# A nanobody against a Bacillus tRNA methyltransferase

The nanobody covers the edge of a β-sheet on a Bacillus tRNA methyltransferase, together with a neighbouring helix and loop. This surface offers exposed backbone and a hydrophobic patch bordered by charged side chains. All structures and binding outcomes here come from prediction rather than experiment.

Target sequence: MQKVESWSFDEKVTKIFDEHVRQSIPSYEMLQDLICGIAQFFIVENGVVIDVGCSTGETIKQLKEVTPKTFRAFGLDTSQSMLEKAKEKLSTTEDVYLFDEDISKVVLPKADVIISCLTNPFISVDERKKHMKRLIAKLKKGGALIVVEKTYAKNSMHQDIFTQLHHDFKEQQGFSTQEIRNKDKSLRGVFRVSQVEENKRFLERKGMLVEEFFRCLHFVGYVGIKQA

Starting nanobody: QVQLQESGGGLVQAGGSLRLSCAVSGSIPRYVFMDWYRQAPGKQRELVASLDDKGKTDYADSVKGRFTITRDNAKNTVYLQMNSLKPEDTAVYYCHAMMPPKKNYHRAKNYWGQGTQVTVSS

Backbone model:
């Protein structure tokens, strides 16, 4: 994410964020449909959903639209401008509560579903285990943790191929070469790609059942179920 | 603006009872959750009892059957009735609330009281 250092720049990115993310992530609409579809298996009547890094609240909005049960949704994002957009988007949606702090700083009930879409790369490597432990602890027995991450390819040749295809996708969506380059520059030192297999194994060692449900180039979605 | 004030702590013999109160000052009686937490020396703060805005309660296993959380909406006060107290219940007890200011106002915050000491002697 390019570092927008002024309030006005952050607002500009926020205004186009939903369209921008659809143009940046291959098969984004399918990914969102799968996240919401999986979540519905775990949401109980009067249940709890936590969306860590909720951004503009699009996942919460879609989940509320497609889920016939009543549930409370808690959206967390440290960006004030993202939460102002989420407040606008969700203005008529009931039982949504937004916090401008990290999950380590807020008190929330245990959840039936926790969604963490592309938030792990922005957490320091040293803090990722602590972060994942906090998510597991906040999840009810029988609940689901739904994670989307960007990961490395297994070798440099495939990494180069997937990167070029991802850039080709962005160009097809209308990004200029300079916009693609500027985005890559903005992520230097901030966006840290993880080894998804290490994160999956960590969840398994904590007793969760883990399956991938999505993989497109560098993007991986997986779900962990917390057993009794 | 919103303030939580605990009272009712003190020294009690094992097997005894105490009732903690948490008064909420301010003009907003709406809750998502009202909770009691406790923190023993050298330990992390832990949830003891929770009451949501639909009347559902939840308790830590260590206190289930002995502690009861209730609310008096007219007084904006939450109570924790603690029976059959054990030395292990010795801690500072904190009231916590999650309160949005209005219906359809989506920003919410966590509020904490200053805590009240409970000491259970053997």
């Amino acid at each position: 994410m390019q570092k927008v250092e002024s309030w006005s720049f952050d607002e500009k990115v926020t205004k186009i964020f939903d369209e921008h993310v659809r143009q940046s992530i291959p098969s984004y609409e399918m990914l969102q449909d799968l996240i919401c579809g999986i979540a519905q298996f775990f949401i109980v009547e009067n249940g709890v959903v936590i969306d860590v890094g909720c951004s503009t609240g699009e996942t919460i909005k879609q989940l509320k639209e497609v889920t016939p049960k009543t549930f409370r949704a808690f959206g967390l994002d440290t960006s004030q401008s993202m939460l102002e957009k989420a407040k606008e988007k969700l203005s008529t949606t009931e039982d949504v509560y937004l916090f401008d702090e990290d999950i380590s700083k807020v008190v929330l009930p245990k959840a039936d579903v926790i969604i963490s879409c592309l938030t792990n790369p922005f957490i320091s490597v040293d803090e990722r285990k602590k972060h994942m432990k906090r998510l597991i602890a906040k999840l009810k027995k029988g609940g689901a943790l739904i994670v989307v991450e960007k990961t490395y390819a297994k070798n440099s040749m495939h990494q180069d191929i997937f990167t070029q295809l991802h850039h080709d996708f962005k160009e097809q969506q209308g990004f200029s070469t300079q916009e693609i380059r500027n985005k890559d520059k903005s992520l230097r030192g901030v966006f840290r790609v993880s080894q998804v297999e290490e994160n999956k194994r960590f969840l398994e060692r904590k007793g969760m059942l883990v399956e991938e449900f999505f993989r497109c180039l560098h993007f991986v979605g997986y779900v962990g179920i917390k057993q009794a | 603006q919103v303030q939580l004030q605990e009272s009712g702590g003190g020294l009690v013999q094992a097997g005894g009872s105490l009732r903690l109160s948490c008064a909420v000052s301010g003009s907003i009686p709406r809750y998502v959750f009202m909770d009691w937490y406790r923190q023993a020396p050298g330990k992390q703060r832990e949830l003891v009892a929770s009451l949501d805005d639909k009347g559902k309660t939840d308790y830590a296993d260590s206190v289930k059957g002995r502690f009861t959380i209730t609310r008096d909406n007219a007084k904006n006060t939450v109570y924790l009735q603690m029976n059959s107290l054990k030395p292990e219940d010795t801690a500072v007890y904190y009231c916590h609330a999650m309160m949005p200011p209005k219906k359809n106002y989506h920003r919410a915050k966590n509020y904490w009281g200053q805590g009240t000491q409970v000491t259970v002697s053997s």

Numbering is sequential along each chain, not by an antibody scheme. In the binder's CDR3 loop, His106 and Ala108 form backbone hydrogen bonds with target Leu98, while Met98 rests on target Phe74, Phe99 and Leu108. CDR1 touches target Tyr97 and Pro109, CDR2 faces target Arg72, and framework residues gather around target Val107. This nanobody is the first working design, and each mutant is made from and compared with the working design of the moment.

## 1. F33Q

F33Q is predicted to bind much more weakly. Binder Phe33 lies against target Pro109, whereas the glutamine mutant cannot be placed reliably. Aromatic rings stack well on proline, and a flexible, polar amide is probably a poor substitute.

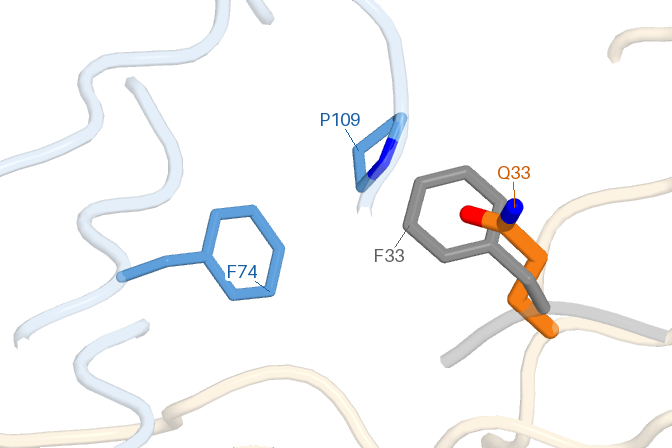
F33Q overlaid on the earlier pose near Phe74 and Pro109, with the old side chain gray, the new one orange and target residues blue. These views use one predicted model apiece and draw its polar contacts as dashes; the text counts only contacts that most of the models share.

## 2. F33E/K54M/R107S

The mutant F33E/K54M/R107S comes out far behind in the prediction, with no dependable binding geometry. In the working design, Phe33 touches target Pro109, Lys54 sits near target Arg72, and Arg107 engages Gln80, Leu83 and Glu84 on the target helix. A carboxylate beside proline is a plausible cost, but the changes are not separated.

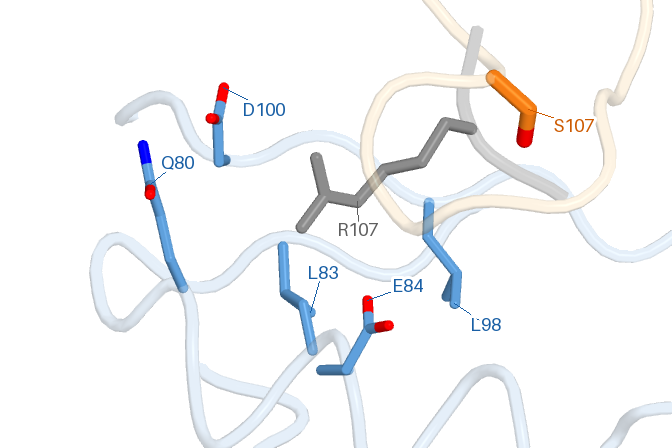
R107S with target Gln80, Leu83 and Glu84.

## 3. K54M/R107S/N110Q

With K54M/R107S/N110Q, the nanobody is much less likely to bind, by the model. Binder Asn110 normally touches target Val107 and hydrogen-bonds to its backbone; glutamine carries the same amide one carbon farther out. The mutant's placement is uncertain, so its contacts cannot show which change matters. Keeping binder Phe33 is evidently not enough.

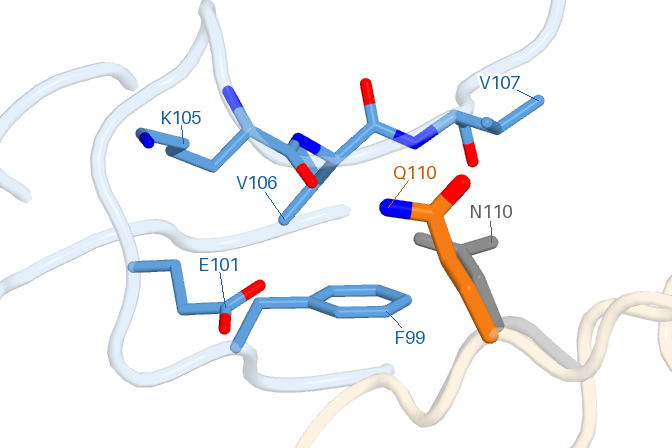
N110Q superimposed on the earlier pose beside target Lys105, Val106 and Val107.

## 4. K54M

K54M alone comes out behind in the prediction. Binder Lys54 lies close to target Arg72, another positive charge, while methionine instead touches target Asn46. Removing an apparent repulsion ought to help, so these contacts do not explain the result. Lysine stays.

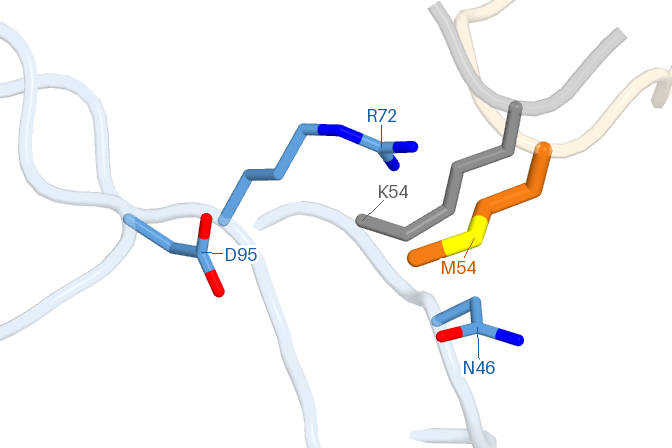
K54M among target Asn46, Arg72 and Asp95.

## 5. F33L/N104S/Y105F

Predicted binding is much weaker for F33L/N104S/Y105F, and no trustworthy complex emerges. Binder Asn104 and Tyr105 have no steady target partners in the working design, so suspicion falls on Phe33. Leucine is hydrophobic but lacks a flat face for target Pro109. The other changes could also matter by altering the shape of CDR3.

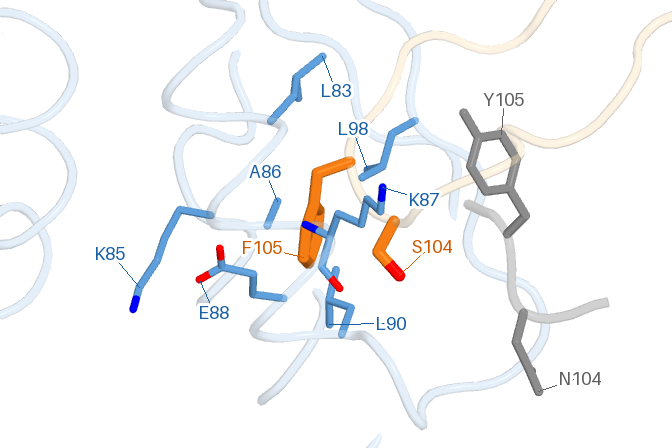
N104S and Y105F laid onto the earlier pose near target Lys87, Glu88 and Leu90.

## 6. P100V

P100V is predicted to bind much more tightly and becomes the working design. Binder Pro100 makes no lasting contact, but valine rests against target Tyr97. Its branched hydrocarbon suits an aromatic surface, and removing proline's backbone constraint may also let CDR3 settle better. In this complex, binder Arg30 hydrogen-bonds to the same tyrosine, and binder Phe33 additionally reaches target Arg72 and Phe74.

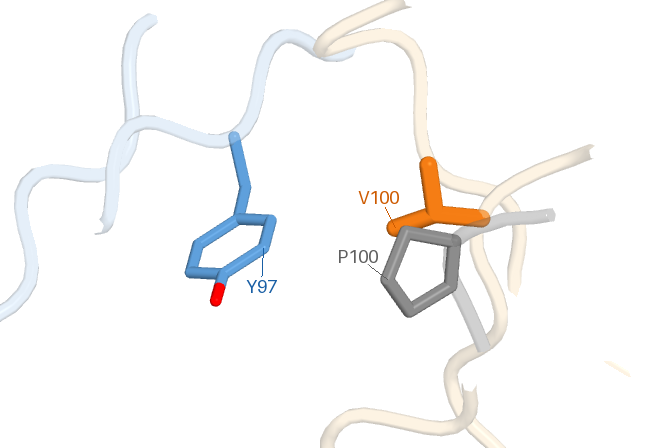
P100V beside target Tyr97.

## 7. R30K/N104T/A108Q

By the model, R30K/N104T/A108Q is far less likely to bind. Its position on the target is unresolved. Beforehand, binder Arg30 bonds to target Tyr97, Asn104 grazes target Ser91, and Ala108 pairs with the backbone of target Leu98 while touching Phe99. Glutamine may crowd that close backbone pairing, and lysine may fail to reproduce arginine's bond, though neither effect is isolated.

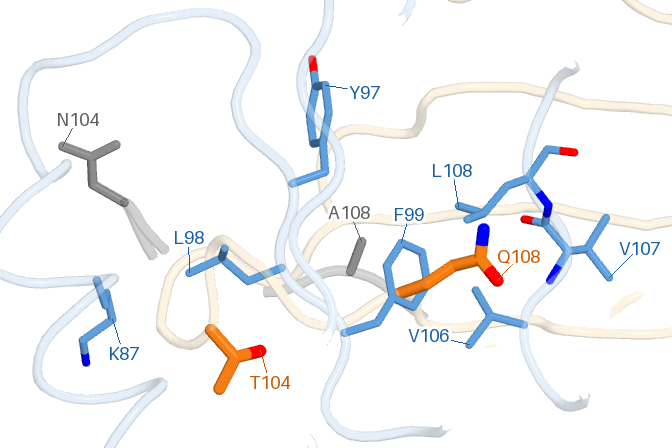
A108Q and N104T overlaid on the earlier pose with target Lys87, Leu98 and Phe99.

## 8. F33Y/D53E/K54Y

F33Y/D53E/K54Y comes out about level in the prediction and is not carried forward. Binder Tyr33 preserves the ring contacts with target Arg72, Phe74 and Pro109 and adds a hydrogen bond to Arg72. Binder Glu53 trades the Arg72 salt bridge for a hydrogen bond to target Tyr97, but approaches the like-charged Asp95. Binder Tyr54 leans on Arg72 without repulsion and replaces lysine's salt bridge to target Asp95 with a hydrogen bond. Gains and losses may cancel.

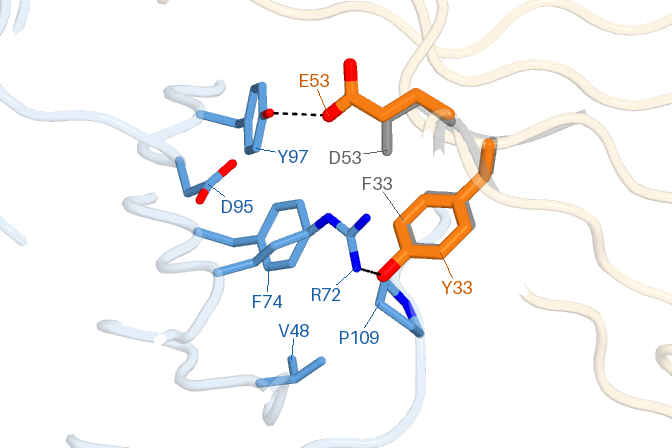
F33Y and D53E with target Arg72, Phe74, Asp95, Tyr97 and Pro109.

## 9. N104D/Y105P/R107S

N104D/Y105P/R107S is more likely to bind, by the model, and all three changes join P100V in the working design. Where binder Asn104 only brushes target Ser91, aspartate forms a salt bridge with target Lys87. Binder Pro105 gives up tyrosine's contact with that lysine and only skims target Val96 and Tyr97. Binder Ser107 loses arginine's contacts with target Gln80, Leu83 and Glu84 but hydrogen-bonds to Lys87. Giving this lysine both an acid and a hydroxyl plausibly outweighs the losses, though the credit belongs to the set.

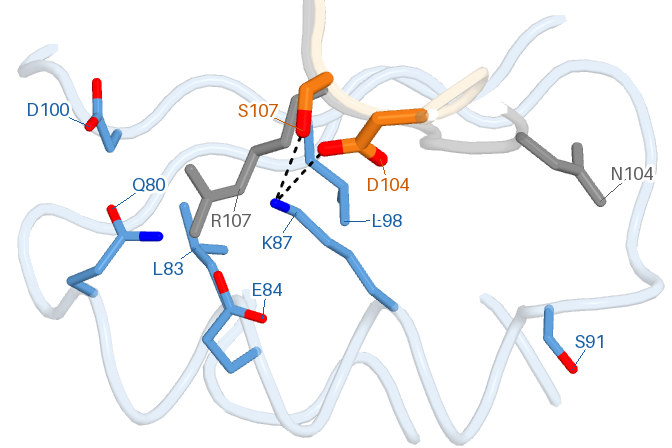
R107S and N104D with target Gln80, Glu84, Lys87 and Ser91.

## 10. D53N/M98Y/N110Q

The prediction puts D53N/M98Y/N110Q far behind. Neutral Asn53 in the binder loses the salt bridge to target Arg72. Binder Tyr98 gains hydrogen bonds to the backbone of target Val107 and Leu108 but lacks methionine's contact with Phe74, while binder Gln110 adds a bond to the backbone of target Lys105. Elsewhere, binder Arg30 releases target Tyr97. The new bonds along the loop apparently cannot repay the losses on the sheet.

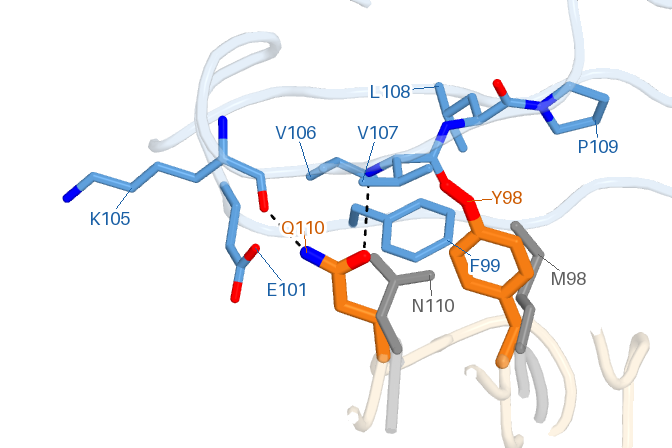
M98Y and N110Q near target Phe99, Lys105, Val107 and Leu108.

## 11. D53V/H106Y/N110Y

D53V/H106Y/N110Y is predicted to bind far more weakly, and the model finds no convincing placement. Valine cannot keep binder Asp53's salt bridge to target Arg72. In the working design, His106 hydrogen-bonds to the backbone of target Leu90 and Val96, and Asn110 to that of target Val107. Such bonds need precise reach, which bulkier tyrosines probably miss.

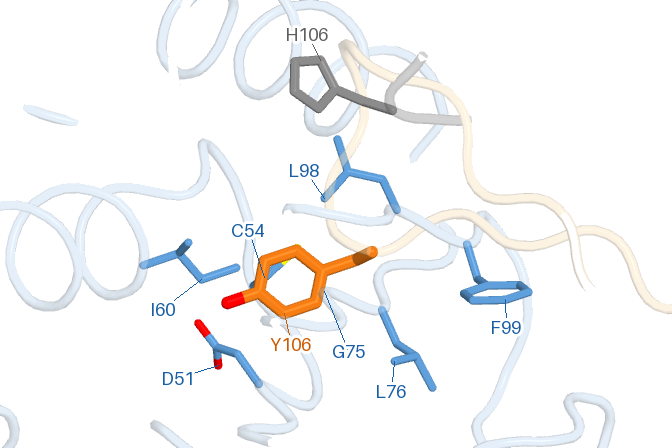
H106Y laid onto the earlier pose, with target Leu76, Leu98 and Phe99 among the residues drawn.

## 12. M98W/H106I/S107E

M98W/H106I/S107E leaves the nanobody much less likely to bind, by the model. Binder Trp98 keeps target Phe99 but loses Phe74 and Leu108. Binder Ile106 retains the backbone pairing with target Leu98, yet cannot make histidine's side-chain hydrogen bonds. Binder Glu107 forms a salt bridge with target Lys87 at the price of approaching Glu84 and Asp100. The whole binder shifts, and its Asn110 loses the bond to target Val107, suggesting that these side chains do not fit the previous arrangement together.

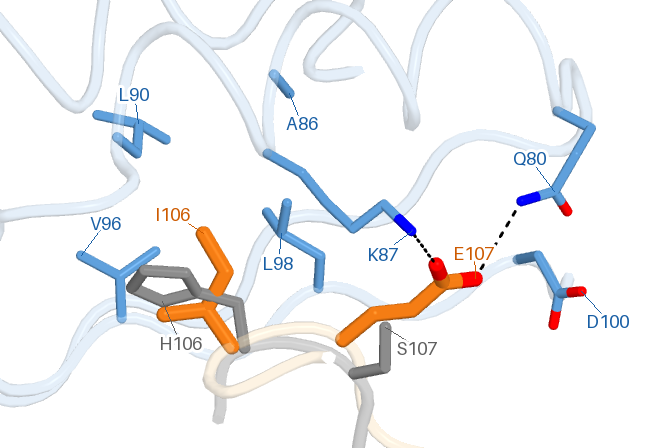
H106I and S107E with target Lys87, Leu90, Leu98 and Asp100.

## 13. D52N/H96F/M98F

D52N/H96F/M98F falls far behind in the prediction, with no reliably defined complex. Binder Asp52 loses the charge that pairs with target Arg72. Phenylalanines replace binder His96, which touches target Val107, and Met98, which spans the hydrophobic patch. Rigid rings may follow this surface less well than flexible methionine, although the lost charge could matter as much.

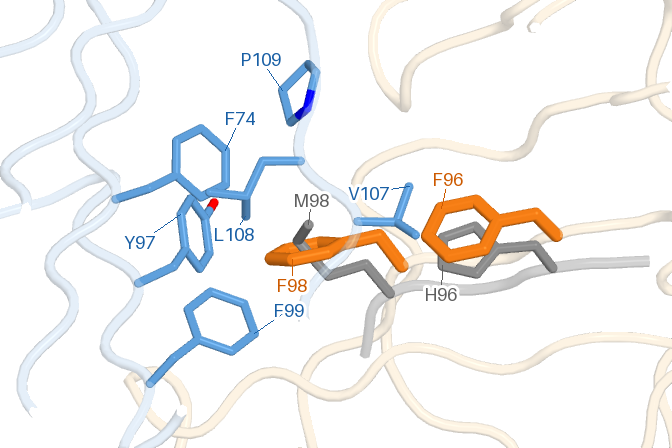
M98F and H96F beside target Phe74, Phe99, Val107 and Leu108.

## 14. K54M

On the current working design, K54M is again predicted to bind more weakly. Here binder Lys54 forms a salt bridge with target Asp95 while lying near Arg72; methionine touches only target Asn46. The lost bridge may contribute, but it cannot be the whole explanation, since the same change also sets back the starting design, which lacks that bridge.

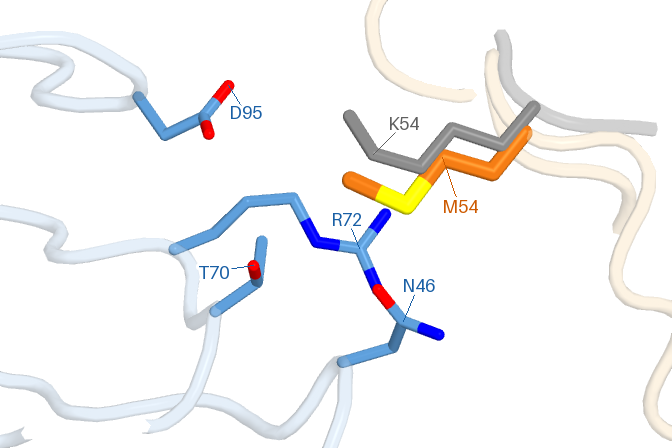
K54M with target Asn46, Thr70, Arg72 and Asp95.

## 15. D52E/D53I/P105K

The model makes D52E/D53I/P105K much less likely to bind. Binder Glu52 keeps a salt bridge to target Arg72, but Ile53 finds no stable partner, and binder Phe33 also parts from the arginine. Binder Lys105 reaches beyond proline's light contacts to pair with target Glu94 and bond to the backbone of Ser91 and Thr93. These gains seemingly fail to offset the disruption around Arg72.

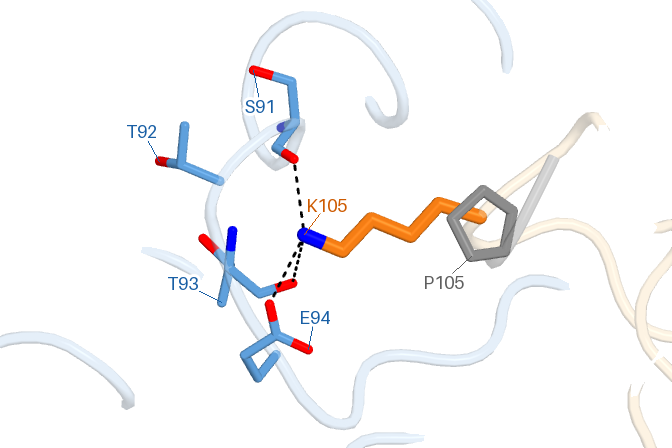
P105K beside target Ser91, Thr93 and Glu94.

## 16. F33V/H96Y/V100H

For F33V/H96Y/V100H, predicted binding is much weaker. Binder Val33 loses the ring's contacts with target Arg72, Phe74 and Pro109. Binder Tyr96 still touches target Val107 and adds a bond to its backbone, and binder His100 still meets target Tyr97. However, binder Arg30 and Asp53 lose their bonds to target Tyr97 and Arg72, respectively. Removing the ring may loosen this whole side of the interface.

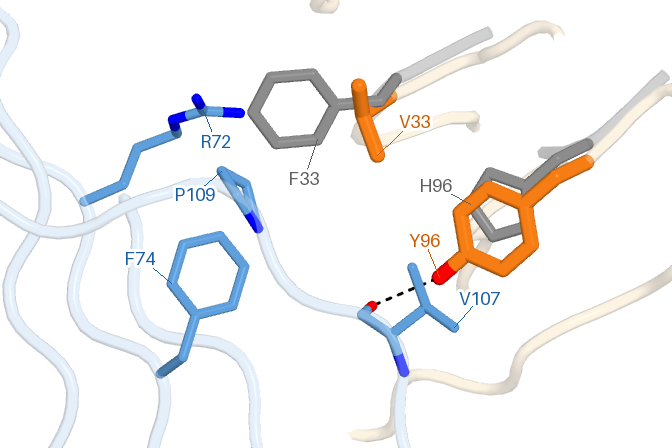
F33V and H96Y with target Arg72, Phe74, Val107 and Pro109.

## What this target wants from a binder

The best design overall carries P100V/N104D/Y105P/R107S. It is predicted to bind much more tightly than the start, and its interface is modelled with confidence.

Final nanobody: QVQLQESGGGLVQAGGSLRLSCAVSGSIPRYVFMDWYRQAPGKQRELVASLDDKGKTDYADSVKGRFTITRDNAKNTVYLQMNSLKPEDTAVYYCHAMMVPKKDPHSAKNYWGQGTQVTVSS

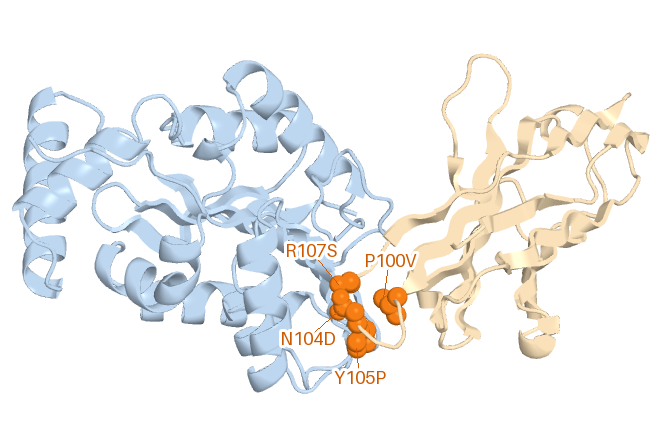
The final complex, with the target pale blue, the binder pale orange and side chains that differ from the start as orange spheres.

The predictions favor a binder that pairs with the backbone of target Leu98 through positions 106 and 108, with a hydrogen-bonding histidine at the first and a small alanine at the second. Valine at binder position 100, against target Tyr97, is the only gain traced to a single change. The favored designs also have an aromatic ring at 33, flexible methionine at 98 over the hydrophobic patch, and a short amide at 110, which joins binder Tyr37, His96 and Trp112 around target Val107.

At the charged borders, the predictions favor binder Asp52 and Asp53 facing target Arg72, lysine over methionine at binder position 54, and binder Asp104 and Ser107, accompanied by Pro105, engaging target Lys87.

They disfavor mutants that remove the ring at binder position 33, neutralize 52 or 53, put an aromatic residue at 98, replace His106, or enlarge 108 or 110. Apart from F33Q, these warnings rest on combined changes and are less certain individually. Repeatedly, new polar bonds fail to rescue a mutant that gives up established contacts on the sheet.